# Reshaping a nanobody against streptococcal RimM

Our starting design was a nanobody that met its target, the 16S rRNA processing protein RimM from Streptococcus, through all three CDR loops, mostly along the target's strands.

Target sequence: MSYGDIKKELKQLCENGWDASFSYAGQNCAIFPNTSTDFLVSIGDNDYHARSYDELINLDISGKTLVEVISKSTDIQYY

Starting nanobody: DVQLVESGGGLVQPGGSLRLSCAASGRTFLKLAFGWFRQAPGKEREFVVAIRGSRITDDAVSLEGRFTISRDNAKNTVYLQINSLRPEDTAVYYCASLWRRTPGPLSGEETYDYWGQGTLVTVSS

Folding the sequences together gives this model.
């Protein structure tokens, strides 16, 4: 998926409150909207919080953005 | 492990309302999805309503929207609001949870990993 496609799906996630799941570097990962301004990102055992779409797509996950992490992930699903 | 404790059951009159609570213990509340089930005397346990995230719910169509689930992530508590109570709503109500990442519909009781002890709701006739 392109970065543009990933960003579009993440924007829909933020607007609609969809959960996401994916696999990254052999780890179970998820994005869980709690409110319209609080999103939990779980990468294996590490948790991150973003307060907006802009924060979400620019989260720093060990030196990579969330968009970059998803671009290298597998089995992405939205619920 | 997750432990679930229901409360708020009791005796109510037809047409009344009741709010049940389900206190969840554990550090993973935000990673859980929740459902409410009920079991009337002599009947099989049946699905009532479920919530996976803050905005997405499943519910039993036959209950006509009288049952509303919500969650308070700050209090690690799930609620069941029951409106327009009828005698046939008399049952033990159970809170259940599963990992929020688990795919598929939330109406199947076999997909839930954790269950509360139940709280009794009696609607007078």
């Amino acid at each position: 998926m392109s970065y543009g496609d990933i960003k579009k799906e993440l924007k829909q996630l933020c607007e609609n409150g969809w959960d996401a799941s994916f696999s990254y570097a052999g780890q179970n990962c998820a994005i869980f909207p709690n409110t319209s301004t609080d999103f939990l990102v779980s990468i294996g055992d590490n948790d991150y919080h973003a307060r907006s779409y802009d924060e979400l797509i620019n989260l720093d996950i060990s030196g990579k953005t969330l968009v970059e992490v998803i671009s290298k992930s597998t089995d992405i699903q939205y619920y | 492990d997750v432990q679930l404790v229901e409360s708020g059951g009791g005796l109510v009159q037809p047409g009344g309302s009741l709010r049940l609570s389900c206190a969840a213990s554990g550090r993973t509340f935000l990673k859980l999805a929740f459902g409410w089930f009920r079991q009337a005397p002599g009947k099989e346990r049946e699905f009532v309503v479920a919530i996976r995230g803050s905005r997405i719910t499943d519910d039993a169509v036959s209950l006509e929207g009288r049952f509303t689930i919500s969650r308070d992530n700050a209090k690690n508590t799930v609620y069941l609001q029951i409106n327009s109570l009828r005698p046939e709503d008399t049952a033990v109500y159970y809170c259940a949870s599963l990992w929020r990442r688990t795919p598929g519909p939330l109406s199947g009781e076999e997909t839930y990993d954790y269950w509360g002890q139940g709280t009794l709701v009696t609607v007078s006739s």

Numbering runs sequentially along each chain, without an antibody scheme. In CDR1, L30 rested on the target's N34 and L40, while K31 lay against F32 and L40 and formed a salt bridge with D47. In CDR2, S54 hydrogen-bonded to the backbone of N34. In CDR3, R100 paired with the target's D19, leaned on F32 and bonded to the P33 backbone, and R101 reached N28 and the C29 backbone.

Every structure and outcome here was computed, with no affinity measurement behind it. Each step made one swap in the nanobody and was compared with the best design so far.

## R100Q

We began in CDR3, where R100Q was expected to be a much weaker binder. Arginine had engaged the target's D19, F32 and P33, but with glutamine no reliable pose emerged. A shorter, neutral side chain cannot form the salt bridge, which may explain the loss.

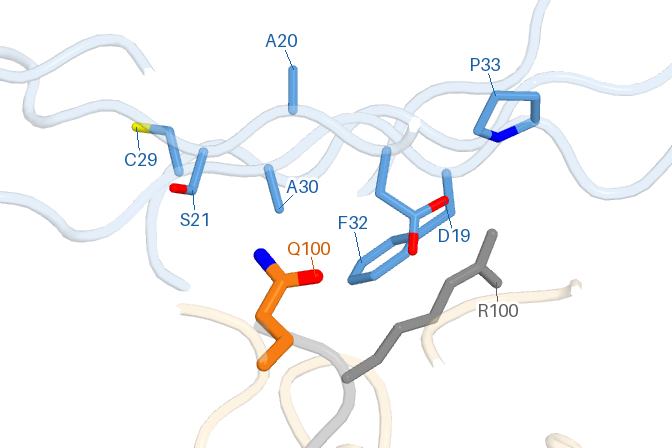
R100Q near the target's D19, F32 and P33, with the old side chain gray, the new one orange and target residues blue. These views use one predicted model apiece and draw its polar contacts as dashes; the text goes by what most predictions agree on, which may be fewer bonds.

## R101P

Next door, R101P gave a stronger predicted binder. Arginine's contacts with the target's N28 and C29 gave way to proline nestling against S21, F32 and Y79, with a backbone hydrogen bond to Y79. The nanobody's L30 and W99 also settled onto F32. A compact, rigid ring plausibly suited this aromatic patch, and the swap was kept.

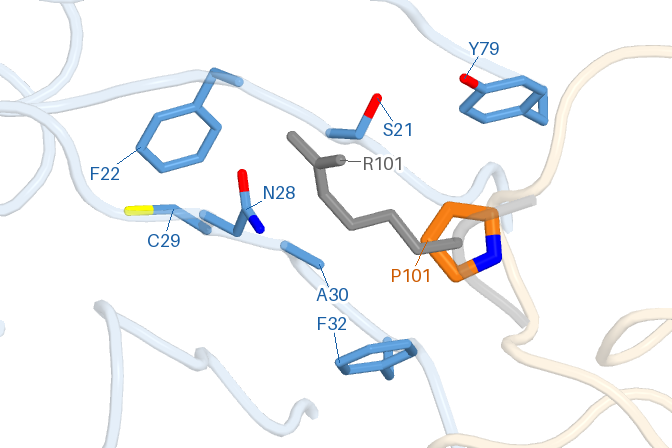
R101P among the target's S21, N28, C29, F32 and Y79.

## R100Y

With R100Y, we could expect a weaker binder. Tyrosine lay across the target's N28, C29, A30, F32 and S42, hydrogen-bonding to S42 and the G44 backbone. The nanobody's G53 gained a bond to D19, but W99 left F32 and P101 left S21. The new contacts apparently could not replace arginine's salt bridge and its bond to P33.

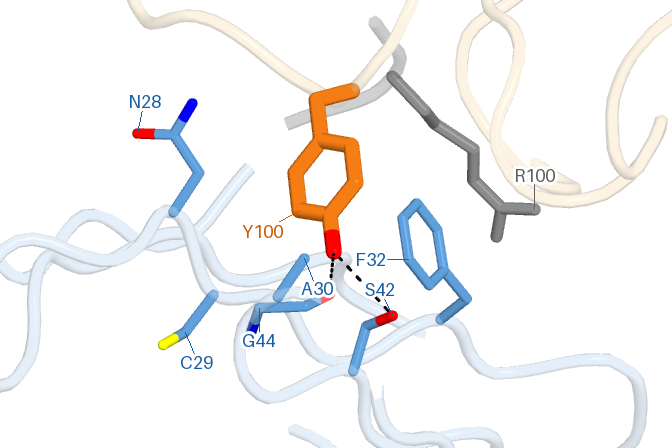
R100Y by the target's N28, F32, S42 and G44, with the old binder laid onto the new pose.

## R100H

R100H was expected to bind far more weakly. Arginine's hold on the target's D19, F32 and P33 gave way to a complex too uncertain to interpret. Histidine is shorter and mostly uncharged at neutral pH, so it probably could not do the same job.

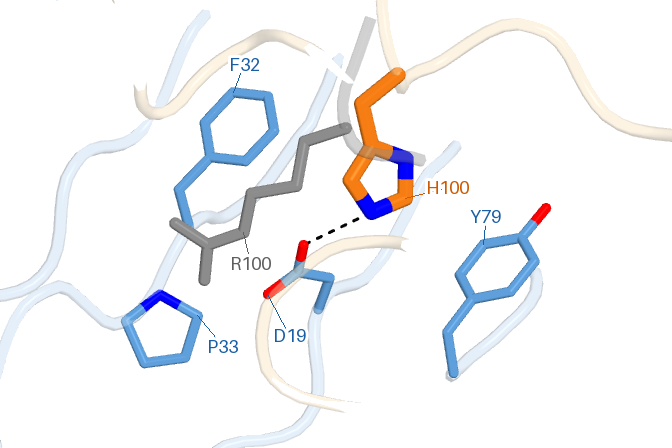
R100H beside the target's D19, F32 and P33.

## K31S

Over in CDR1, K31S made for a much weaker predicted binder. Lysine had laid its hydrocarbon stem on the target's F32 and L40 and offered its charge to D47. Serine has neither the length nor the charge, a likely reason why the variant could not be placed with confidence.

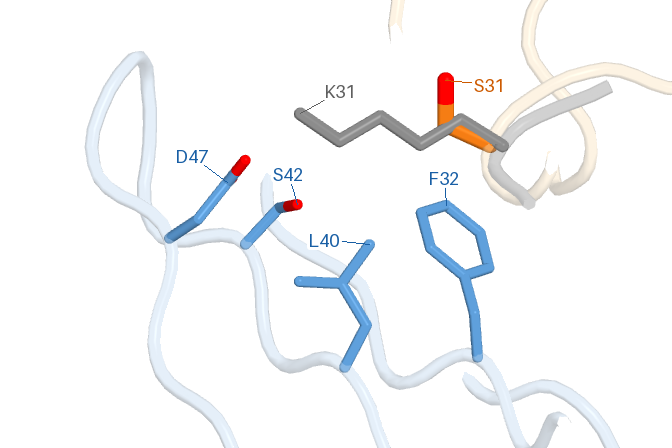
K31S with the target's F32, L40 and D47.

## R52N

In CDR2, R52N was expected to be a much stronger binder. Arginine had rested on the target's Y79, whereas asparagine only grazed D19. Elsewhere in the nanobody, R100 gained a hydrogen bond to N34 and P101 met D19, while L30 and W99 left F32 and N73 lost its bond to N34.

Why such a gain from so light a touch? The contacts don't settle it, but removing a bulky, charged side chain may have let the loops seat better. The best design so far now carried R101P and R52N.

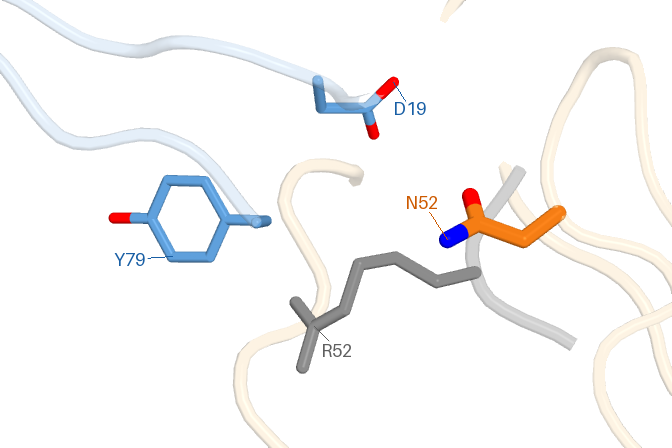
R52N near the target's D19 and Y79.

## P103V

Back in CDR3, P103V left predicted binding essentially unchanged. Valine sat against the target's Y79, which proline had only brushed, and the nanobody's R55 gained a bond to the G17 backbone. The additions seemed to count for little, and proline stayed.

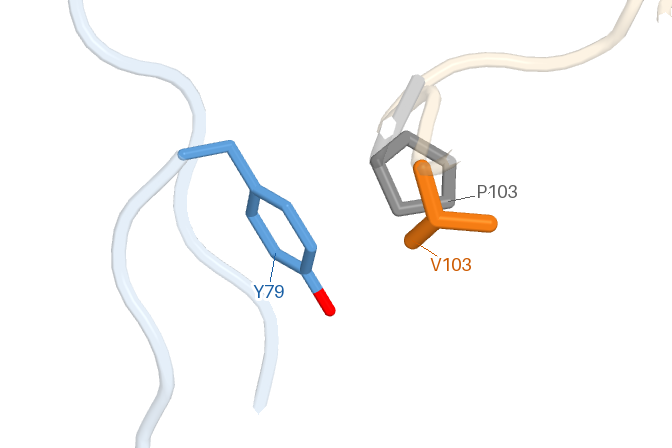
P103V next to the target's Y79.

## T102V

T102V was expected to be about as strong a binder as the best design so far. Threonine and valine are similar in shape, and both merely skimmed the target's Y79, suggesting that the hydroxyl mattered little. The nanobody's R100 lost some packing on D19, and the swap was not adopted.

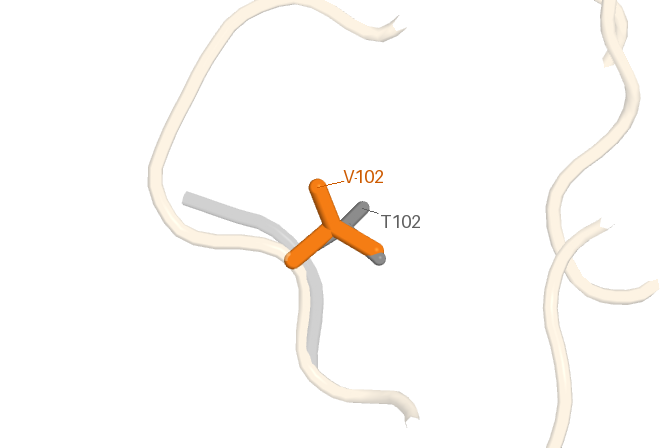
T102V, with no target residue near enough to be drawn.

## K31M

The prediction for K31M was a weaker binder. Methionine preserved lysine's packing on the target's F32 and L40 but gave up the salt bridge to D47. The nanobody's N52 gained a bond to D19 and R55 to the G17 and Y79 backbones, while P101 left D19. Taken with serine, this suggested that both lysine's stem and its charge contributed.

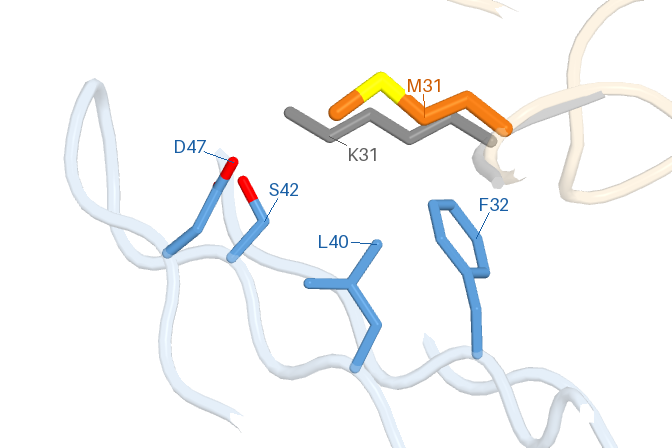
K31M alongside the target's F32, L40 and D47.

## P103L

P103L made no real difference to expected binding. Like valine, leucine turned a glancing contact with the target's Y79 into packing. New hydrogen bonds ran from the nanobody's L30 backbone to N34, K31 to S42 and R55 to the Y79 backbone. More contacts did not mean a better design, and we kept proline.

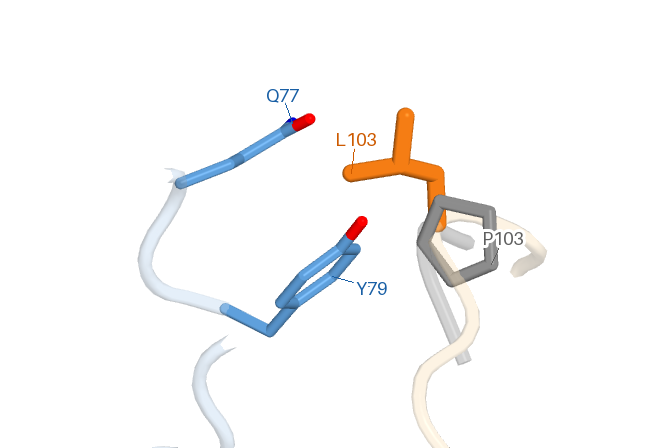
P103L near the target's Q77 and Y79.

## T102M

T102M was expected to be a weaker binder. Methionine, like threonine, scarcely reached the target's Y79, so the contacts leave the decline unexplained. Since valine was tolerated, the loop may prefer a short, branched side chain here.

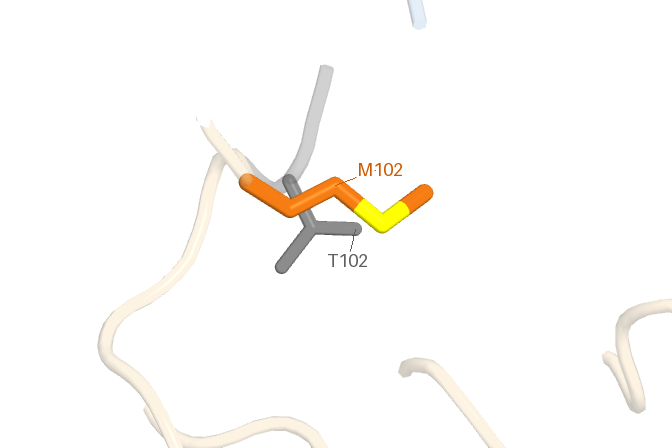
T102M, shown without target residues because none lies close enough.

## G53I

For G53I in CDR2, the expectation was a far weaker binder. Glycine had lightly touched the target's P33 and N34, and isoleucine yielded no trustworthy pose. Perhaps there was no room for a side chain, or the loop needed a backbone shape that glycine adopts most easily.

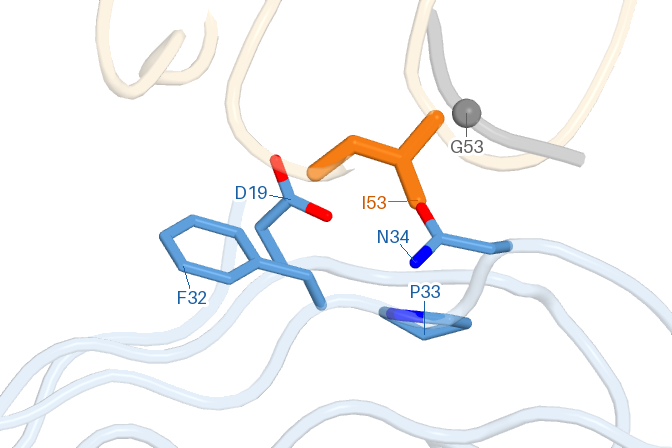
G53I by the target's D19, P33 and N34, with the variant laid onto the earlier design's pose.

## L30K

In CDR1, L30K came out about level in predicted binding. Lysine kept leucine's contact with the target's N34 but traded packing on L40 for a salt bridge with D38. The exchange appeared to be an even one, and leucine remained.

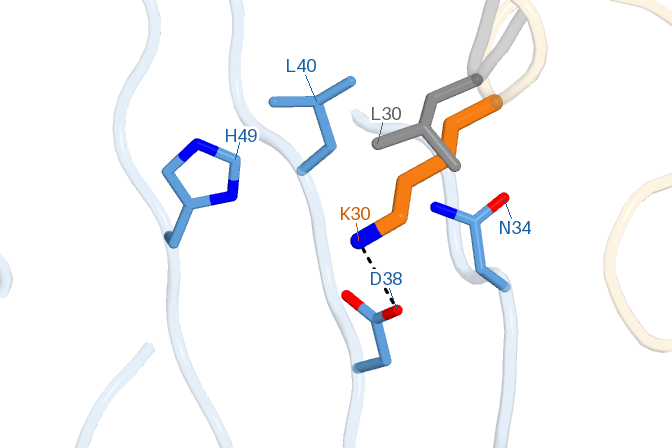
L30K with the target's N34, D38 and L40.

## G53P

G53P was expected to be a much weaker binder. Glycine's light contact with the target's P33 and N34 again gave way to an unresolved pose. Proline adds bulk and restricts the backbone, so either explanation offered for isoleucine could apply.

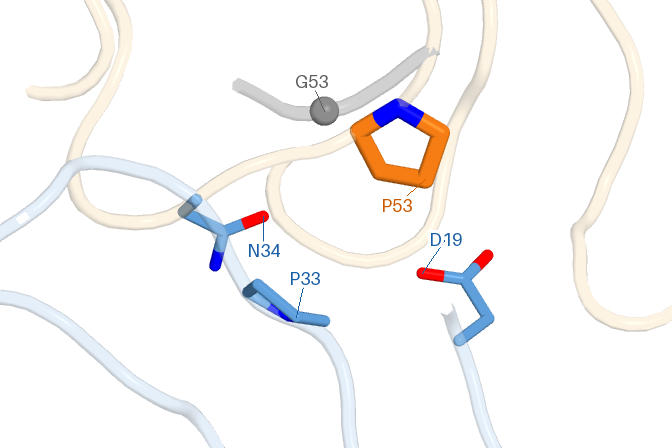
G53P near the target's D19, P33 and N34, with the variant placed on the earlier design's pose.

## S54D

One position along, S54D produced a stronger predicted binder. Serine by now rested on the target's T35, and aspartate did the same. The differences lay elsewhere: the nanobody's N52 bonded to D19 and R55 to the G17 backbone, while P101 left D19. Aspartate may have steadied CDR2, though those same shifts accompanied K31M and cannot alone explain the gain. S54D joined the best design so far.

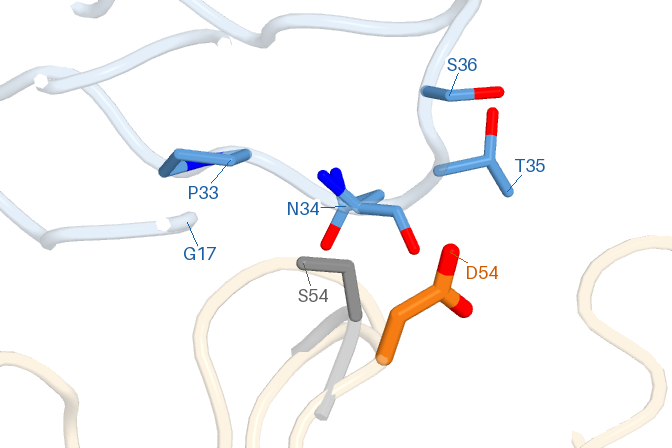
S54D beside the target's G17, N34 and T35.

## R100K

Even the conservative R100K was expected to be a weaker binder. Lysine retained the contact with the target's F32 and the hydrogen bond to N34, but lost the D19 salt bridge and the bond to the P33 backbone. Charge alone seemed insufficient, presumably because arginine's broad guanidinium group can serve several partners at once.

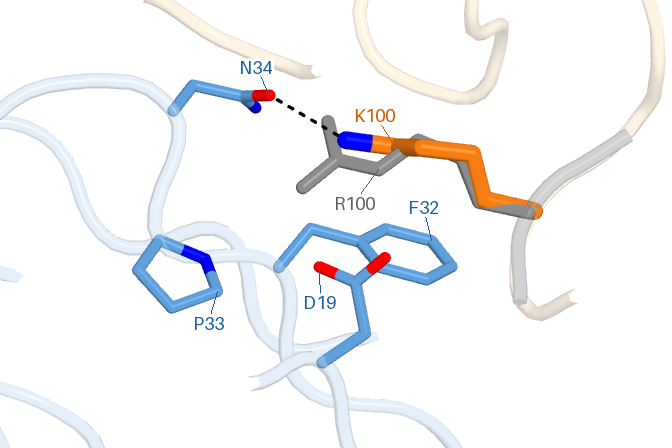
R100K among the target's D19, F32, P33 and N34.

## R52N, S54D and R101P together

The best design overall carried these three swaps. It was expected to be a much stronger binder than the start, and its interface was modelled with confidence.

Final nanobody: DVQLVESGGGLVQPGGSLRLSCAASGRTFLKLAFGWFRQAPGKEREFVVAINGDRITDDAVSLEGRFTISRDNAKNTVYLQINSLRPEDTAVYYCASLWRPTPGPLSGEETYDYWGQGTLVTVSS

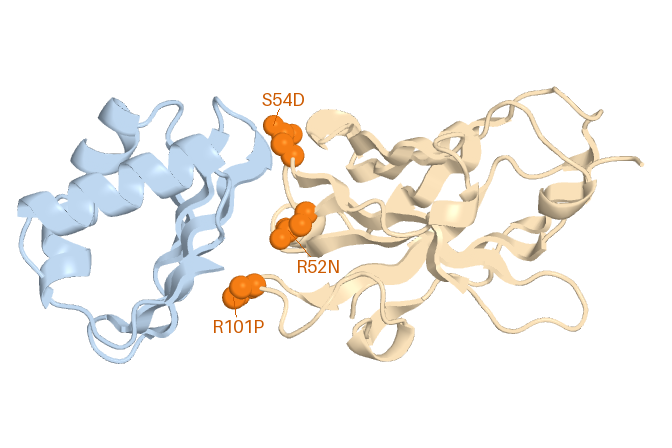
The whole final complex, with the target pale blue, the nanobody pale orange and side chains that differ from the start as orange spheres.

So what did this target want? The predictions favored two long, positively charged anchors on its F32: arginine at nanobody position 100, also engaging D19, P33 and N34, and lysine at 31, also engaging L40 and D47. Every replacement tried at either lowered predicted binding. Proline at 101 supplied compact packing on the target's F32 and Y79.

In CDR2, the predictions favored asparagine at 52 bonding to the target's D19, glycine at 53, and aspartate at 54 against T35. The nanobody's R55, bonding to the G17 and Y79 backbones, and framework R71, bonding to N34, also contributed contacts, though neither was varied.

Positions 30 and 103 tolerated the swaps tried, without predicted benefit. The changes to avoid were disturbing either anchor, putting bulk or rigidity at 53, restoring arginine at 52 or 101, and placing a long side chain like methionine at 102.